User: The target is an HPt domain-containing protein from Desulfovibrionaceae: MDYSENKINTVFIESALIDLVPILIETLSKELTDMEMLLRSGKFADLQELNHSSRGAALTYGFDGYAEILIDVKKAVTNGDIEIAKSLLGQLQNMLGTVEFRSAE
The starting design is an 89-residue minibinder: MEEELVEILRAIVRRIDRNEHSLSQAASALKTFYKFLIYKYGLTEDEIMEFVRRNLEDPRVREAAEANREEFREFFRRAREEYERRRRR

Predicted complex (target, then binder):
Amino acid sequence: MDYSENKINTVFIESALIDLVPILIETLSKELTDMEMLLRSGKFADLQELNHSSRGAALTYGFDGYAEILIDVKKAVTNGDIEIAKSLLGQLQNMLGTVEFRSAE
Amino acid sequence: MEEELVEILRAIVRRIDRNEHSLSQAASALKTFYKFLIYKYGLTEDEIMEFVRRNLEDPRVREAAEANREEFREFFRRAREEYERRRRR
């Protein structure tokens, strides 16, 4: 089935979790701002720790596209590719602004 | 109300287990739920921790909740302040 390409913009999760989504988005947005600050400050170990925990929250609530880009951020930072890491953080910011969560029904 | 919250908690735990999250990842997932409890129901830190003790049976997820206790105390303080702010008009 070829419809998986919409997972970045639309996320399906259990109806029980839908009411938590606004709080998830707010939390991820704050953590993303913190990651941007850590990147600018050269605090790469702290950045990778925050990345790891943010990825956990994203995966738990089904936000797999966000989690995948966080892996790319980790790789970029590990390789010293700071400009790539900045670009990827920008992509995450756009993703937070456009994502839609719907009940899996 | 408690049955609904238990269902939410159990859904979160199943996803933590399915993803085999580290302690810090599990803690991160729990923070979103704790904010939900505070913002929607006004629960205090003590009420939330008692709810967790009663209903969180998974030993690894319980370990995550305990291992991050200091982070959760600061988190609860800030979330409570935000809850009180939102109640004002």
Where do they meet?

Advisor: Mainly where the binder's first two helices cover two stretches of the target. One offers hydrophobic L17, L20, I23 and L24, and the other runs from H52 to Y61. All structures and binding changes here are predictions, not measurements. Each candidate is made from the incumbent, the best design so far.

User: Explain whether the I12→K candidate gains or loses affinity compared with the incumbent.

Advisor: It is predicted to lose a great deal. In helix 1, I12 rests against target L17 and Y61. Lysine keeps L17 and hydrogen-bonds to target T60, but Y61 loses both this contact and its bond to the binder's A29 backbone. Charge probably suits this hydrophobic spot poorly.

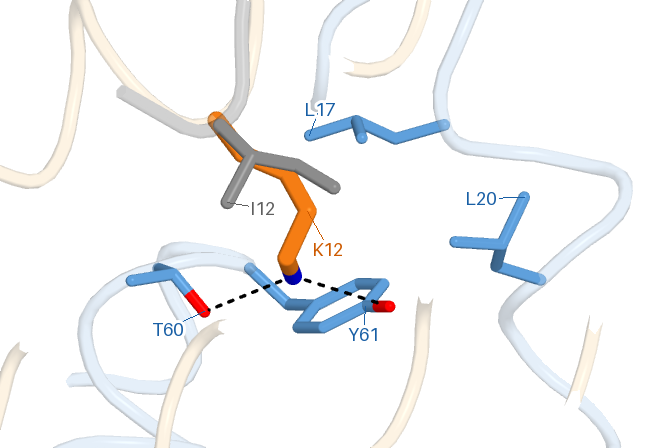
I12→K, with the old side chain gray, the new one orange, and target L17, L20, T60 and Y61 blue. Each close-up shows one of several predicted models, with close polar atoms joined by dashes; the description keeps to bonds found in a majority of the models.

User: Tell me whether F36→Y affects binding.

Advisor: It doesn't appear to in the predictions. Either ring, on helix 2, lies against target D19, L20 and I23, so the hydroxyl seems to add little. The incumbent stays.

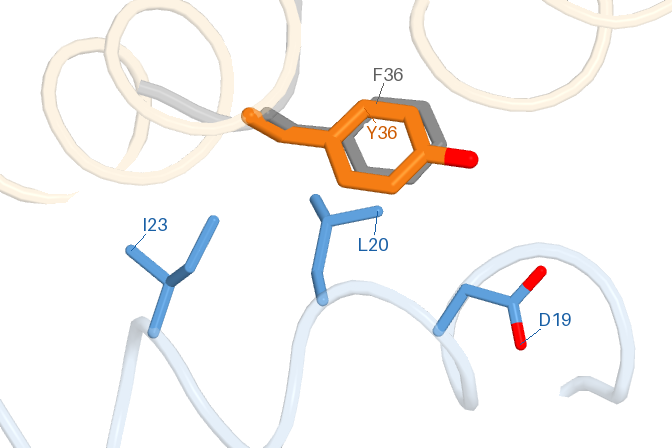
F36→Y beside target D19, L20 and I23.

User: Could Q25→F weaken the interaction?

Advisor: Unlikely; it is expected to stay similar. Q25, in helix 2, touches target H52 and G56 and hydrogen-bonds to the H52 backbone. Phenylalanine trades that bond for contact with target R55 and L59, while binder H21 lets go of G56. Gains and losses may cancel.

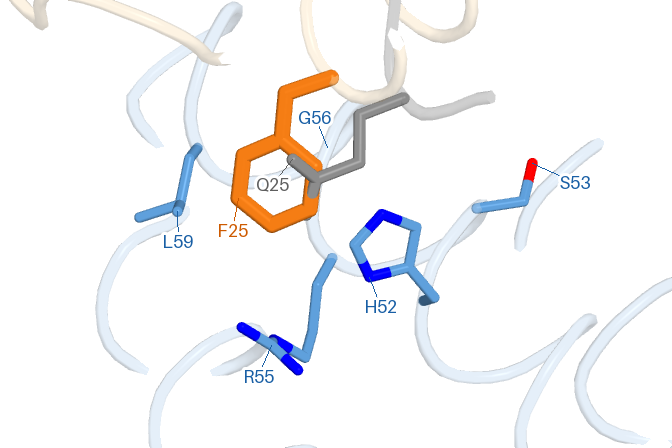
Q25→F with target H52, R55, G56 and L59.

User: Does combining I8→R, S28→T and K35→F gain or lose affinity?

Advisor: Predicted affinity falls sharply. In helix 1, arginine keeps isoleucine's contacts with target A16 and L20 and adds a salt bridge to D19. In helix 2, threonine reaches target A57, while phenylalanine forfeits lysine's hydrogen bond to target T27. Target Y61 also loses binder I12 and A29 as partners. No single replacement can be blamed.

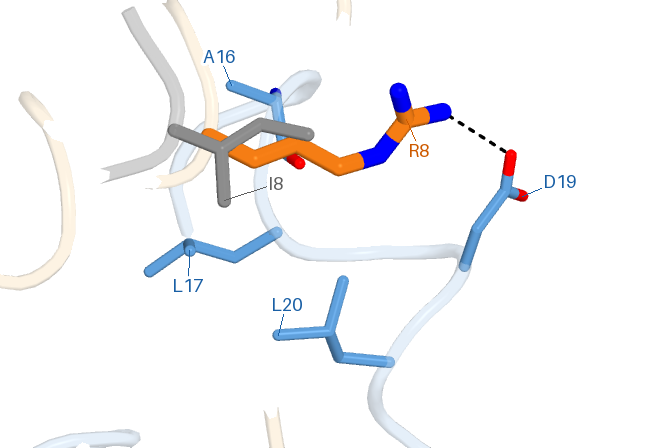
I8→R near target A16, L17, D19 and L20.

User: Tell me whether Q25→Y changes binding.

Advisor: Not appreciably, as modelled. Like phenylalanine, tyrosine gives up the bond to the target's H52 backbone and reaches R55 and L59. Even an added hydrogen bond to R55 brings no clear benefit, so Q25 stays.

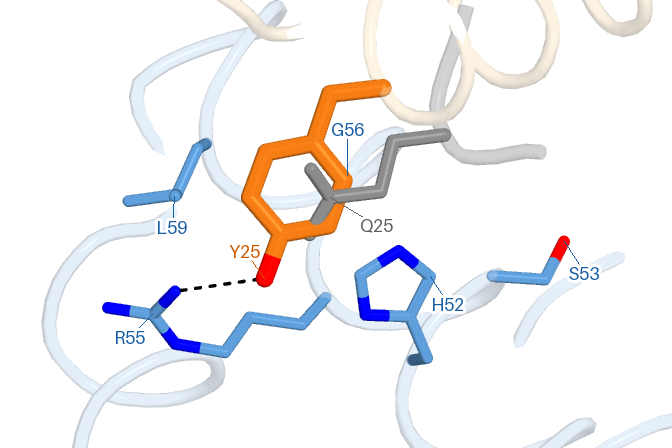
Q25→Y with target H52, R55, G56 and L59.

User: Could S28→Y weaken the interaction?

Advisor: Yes, the prediction is weaker binding. Serine hydrogen-bonds to the backbone of target S53. Tyrosine leans on target H52 and S53 without that bond, and its ring may be too bulky for such a close approach.

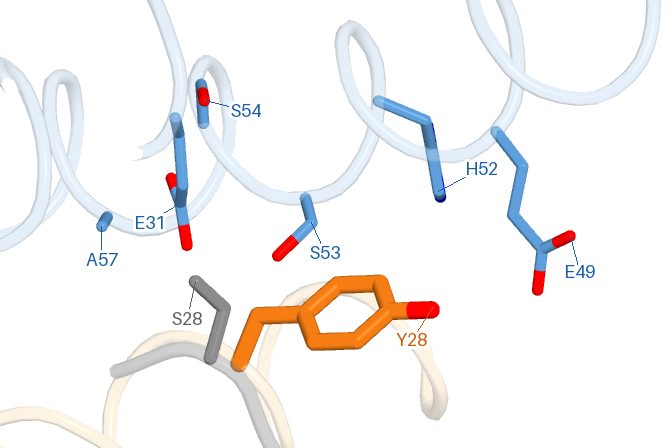
S28→Y among target H52, S53, S54 and A57.

User: Explain whether I12→R, A29→G and R86→L together gain or lose affinity.

Advisor: They are predicted to lose heavily. In the incumbent, I12 and helix 2's A29 both meet target Y61, and R86 in helix 4 pairs with target E26. The candidate cannot be placed reliably, so its contacts are unknown. A buried charge, a helix loosened by glycine or the missing salt bridge could each contribute.

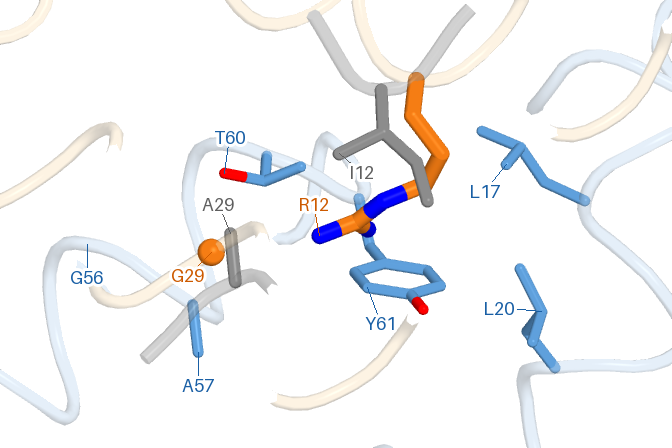
I12→R and A29→G with target L17, A57, T60 and Y61.

User: Does R15→I affect how the binder binds?

Advisor: Apparently not; computed affinity is similar. R15, in helix 1, forms a salt bridge with target E14 and a hydrogen bond to the T60 backbone. Isoleucine merely touches T60, but binder R14 takes over the salt bridge, which may compensate. The incumbent stands.

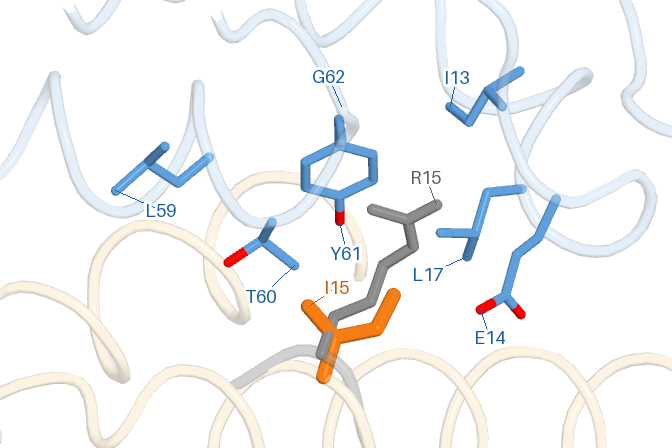
R15→I near target E14, L17 and T60.

User: Could R15→L, S24→T and F36→H weaken the interaction?

Advisor: Yes, they are expected to. Leucine behaves like isoleucine, with binder R14 again pairing with target E14. Threonine, in helix 2, firms up a glancing contact with target H52 and S53. Histidine loses phenylalanine's contact with target I23, a plausible cause, though it is not tested alone.

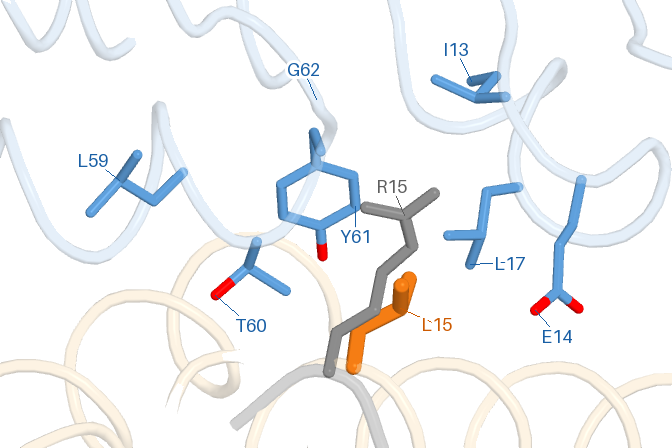
R15→L near target E14, L17 and T60.

User: Does the I16→P candidate gain or lose affinity?

Advisor: It loses much of its predicted affinity. I16 only grazes target T60, and proline makes no lasting contact. Proline lacks a backbone amide hydrogen and probably distorts helix 1, which would explain why binder R15 parts from target E14, and binder H21 from target G56.

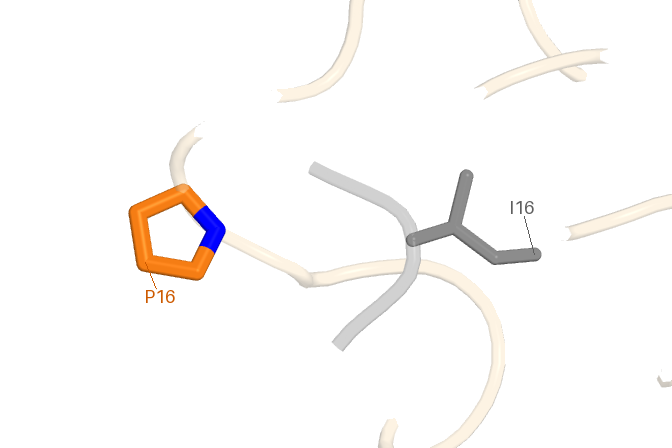
I16→P, with the old binder overlaid on the new pose and no target residue near enough to draw.

User: Tell me whether A29→S affects binding.

Advisor: It isn't predicted to. Serine preserves alanine's contacts with target T60 and Y61 and adds hydrogen bonds to T60 and the target's G56 backbone. These may only repay the cost of stripping water from the hydroxyl. A29 stays.

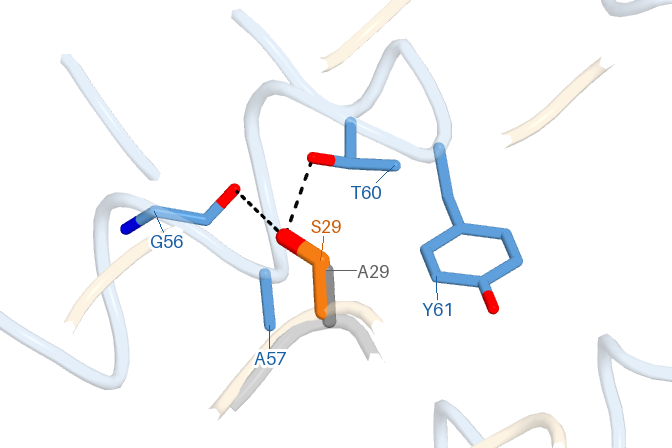
A29→S beside target G56, A57, T60 and Y61.

User: Could N19→L, S28→D and F33→M weaken the interaction?

Advisor: Yes, severely, according to the prediction. N19, in helix 1, is marginal to the interface, whereas S28 bonds to target S53 and helix 2's F33 meets target L20. No dependable arrangement emerges for the candidate, so harm from aspartate's charge or the missing ring is conjecture.

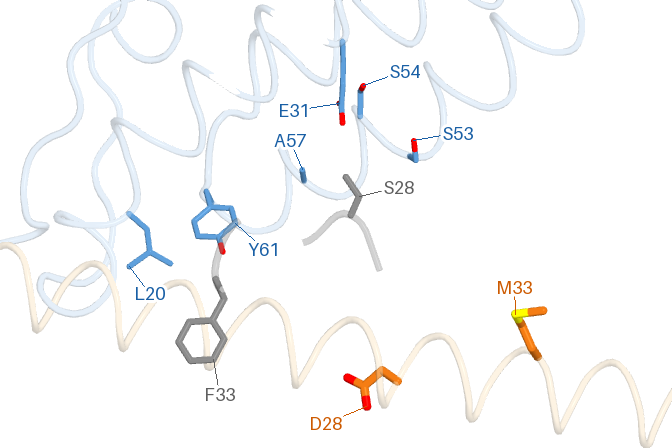
S28→D and F33→M, overlaid on the earlier design's pose, with target L20, E31, S53 and Y61.

User: Explain whether N19→V, S22→E and A29→I gain or lose affinity.

Advisor: A large loss is predicted. In the incumbent, N19 skims target L59 and T60, loop residue S22 hydrogen-bonds to target H52, and A29 sits against T60. Isoleucine may overcrowd alanine's space, but the new complex is too uncertain to show this, and the other replacements could matter.

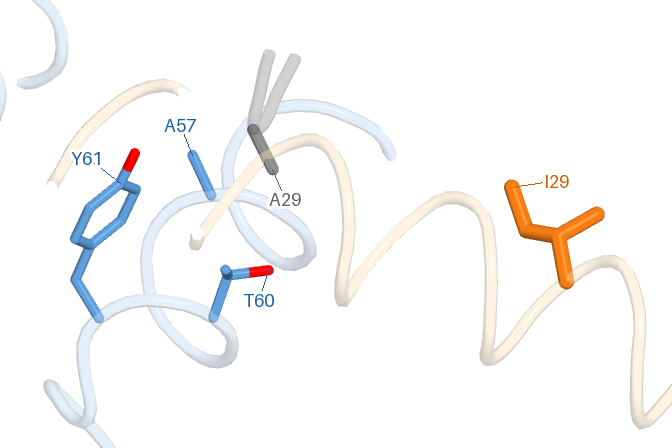
A29→I, overlaid on the earlier design's pose, with target A57, T60 and Y61.

User: Tell me whether F33→H affects binding.

Advisor: It seems to: modelled binding weakens greatly. Phenylalanine lies against target L20, and with histidine the binder has no trustworthy placement. A smaller, polar ring is probably a poor match for this hydrophobic surface.

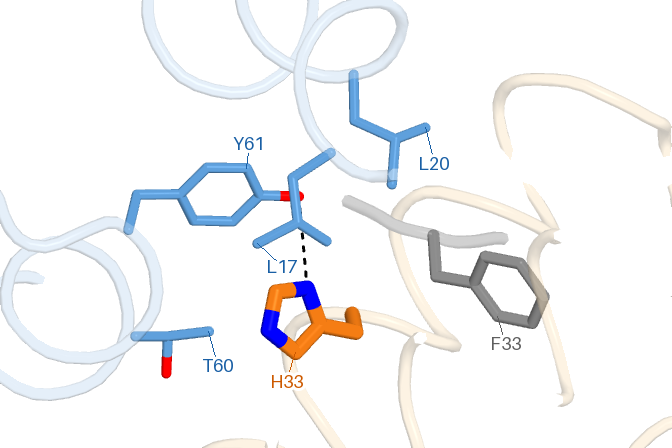
F33→H with target L17, L20, T60 and Y61.

User: Could T32→I weaken the interaction?

Advisor: Unlikely; it is predicted to strengthen it. T32, in helix 2, touches target I23, L24 and Y61. Isoleucine keeps these and also reaches target L20 and T27. Exchanging a hydroxyl for a larger hydrocarbon group probably fills this mostly nonpolar patch better. This candidate becomes the incumbent.

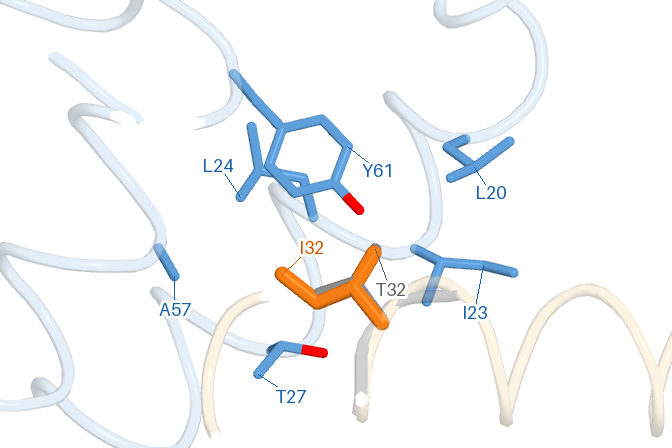
T32→I among target L20, I23, L24, T27 and Y61.

User: Does adding I12→V, H21→L and F36→Y gain or lose affinity against that incumbent?

Advisor: It gains predicted affinity. Valine keeps target Y61 but releases L17. In the loop, leucine still touches target G56 but gives up histidine's hydrogen bonds and its contact with target L59, which binder N19 now meets. Tyrosine keeps phenylalanine's partners. These contacts don't explain the gain, and although F36→Y alone is neutral in the starting design, no replacement can be singled out. All three are kept.

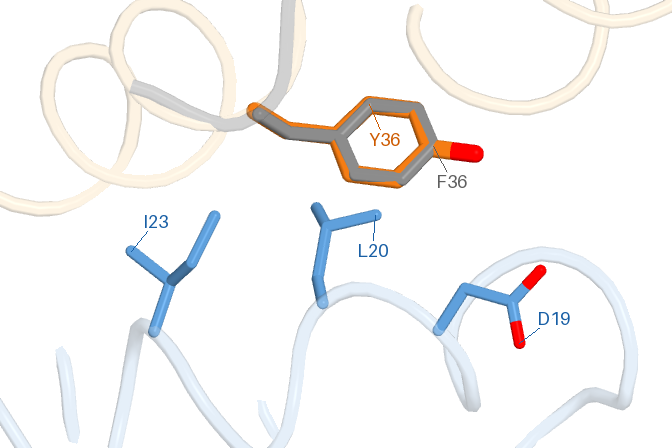
F36→Y alongside target D19, L20 and I23.

User: Which design is best overall?

Advisor: The one carrying I12→V, H21→L, T32→I and F36→Y. It is predicted to bind better than the start, and its interface is modelled with confidence.
Its sequence is: MEEELVEILRAVVRRIDRNELSLSQAASALKIFYKYLIYKYGLTEDEIMEFVRRNLEDPRVREAAEANREEFREFFRRAREEYERRRRR

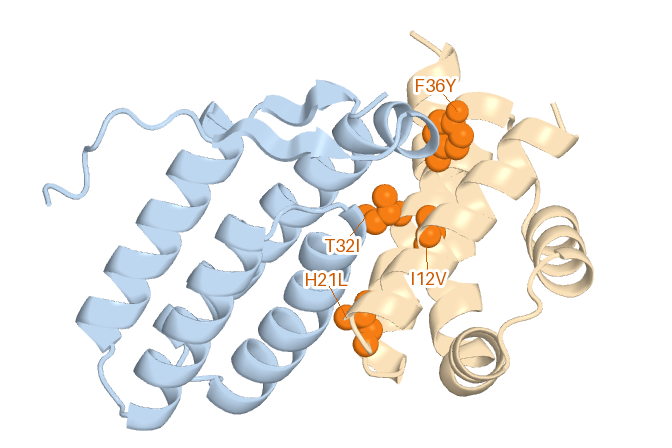
The final complex, with the target pale blue, the binder pale orange and the replaced side chains as orange spheres.

User: What does this target want from a binder?

Advisor: The predictions favor a hydrophobic face over target L20, I23, L24 and Y61. On the binder, that means isoleucine at 32, the clearest single improvement, with phenylalanine at 33, phenylalanine or tyrosine at 36, and valine or isoleucine at 12. Against the target's H52 to Y61 stretch, they favor small binder residues: serine at 28, and alanine or serine at 29, whose backbone bonds to Y61. Binder positions 15 and 25 are more forgiving, and 21 accepts leucine in the combination tried.

They disfavor charge at binder position 12, histidine at 33, a bulky ring at 28 and proline at 16. Glycine or isoleucine at 29 is also suspect, though seen only in combinations. Extra hydrogen bonds bring no clear predicted gain here, whereas fuller nonpolar contact at position 32 does.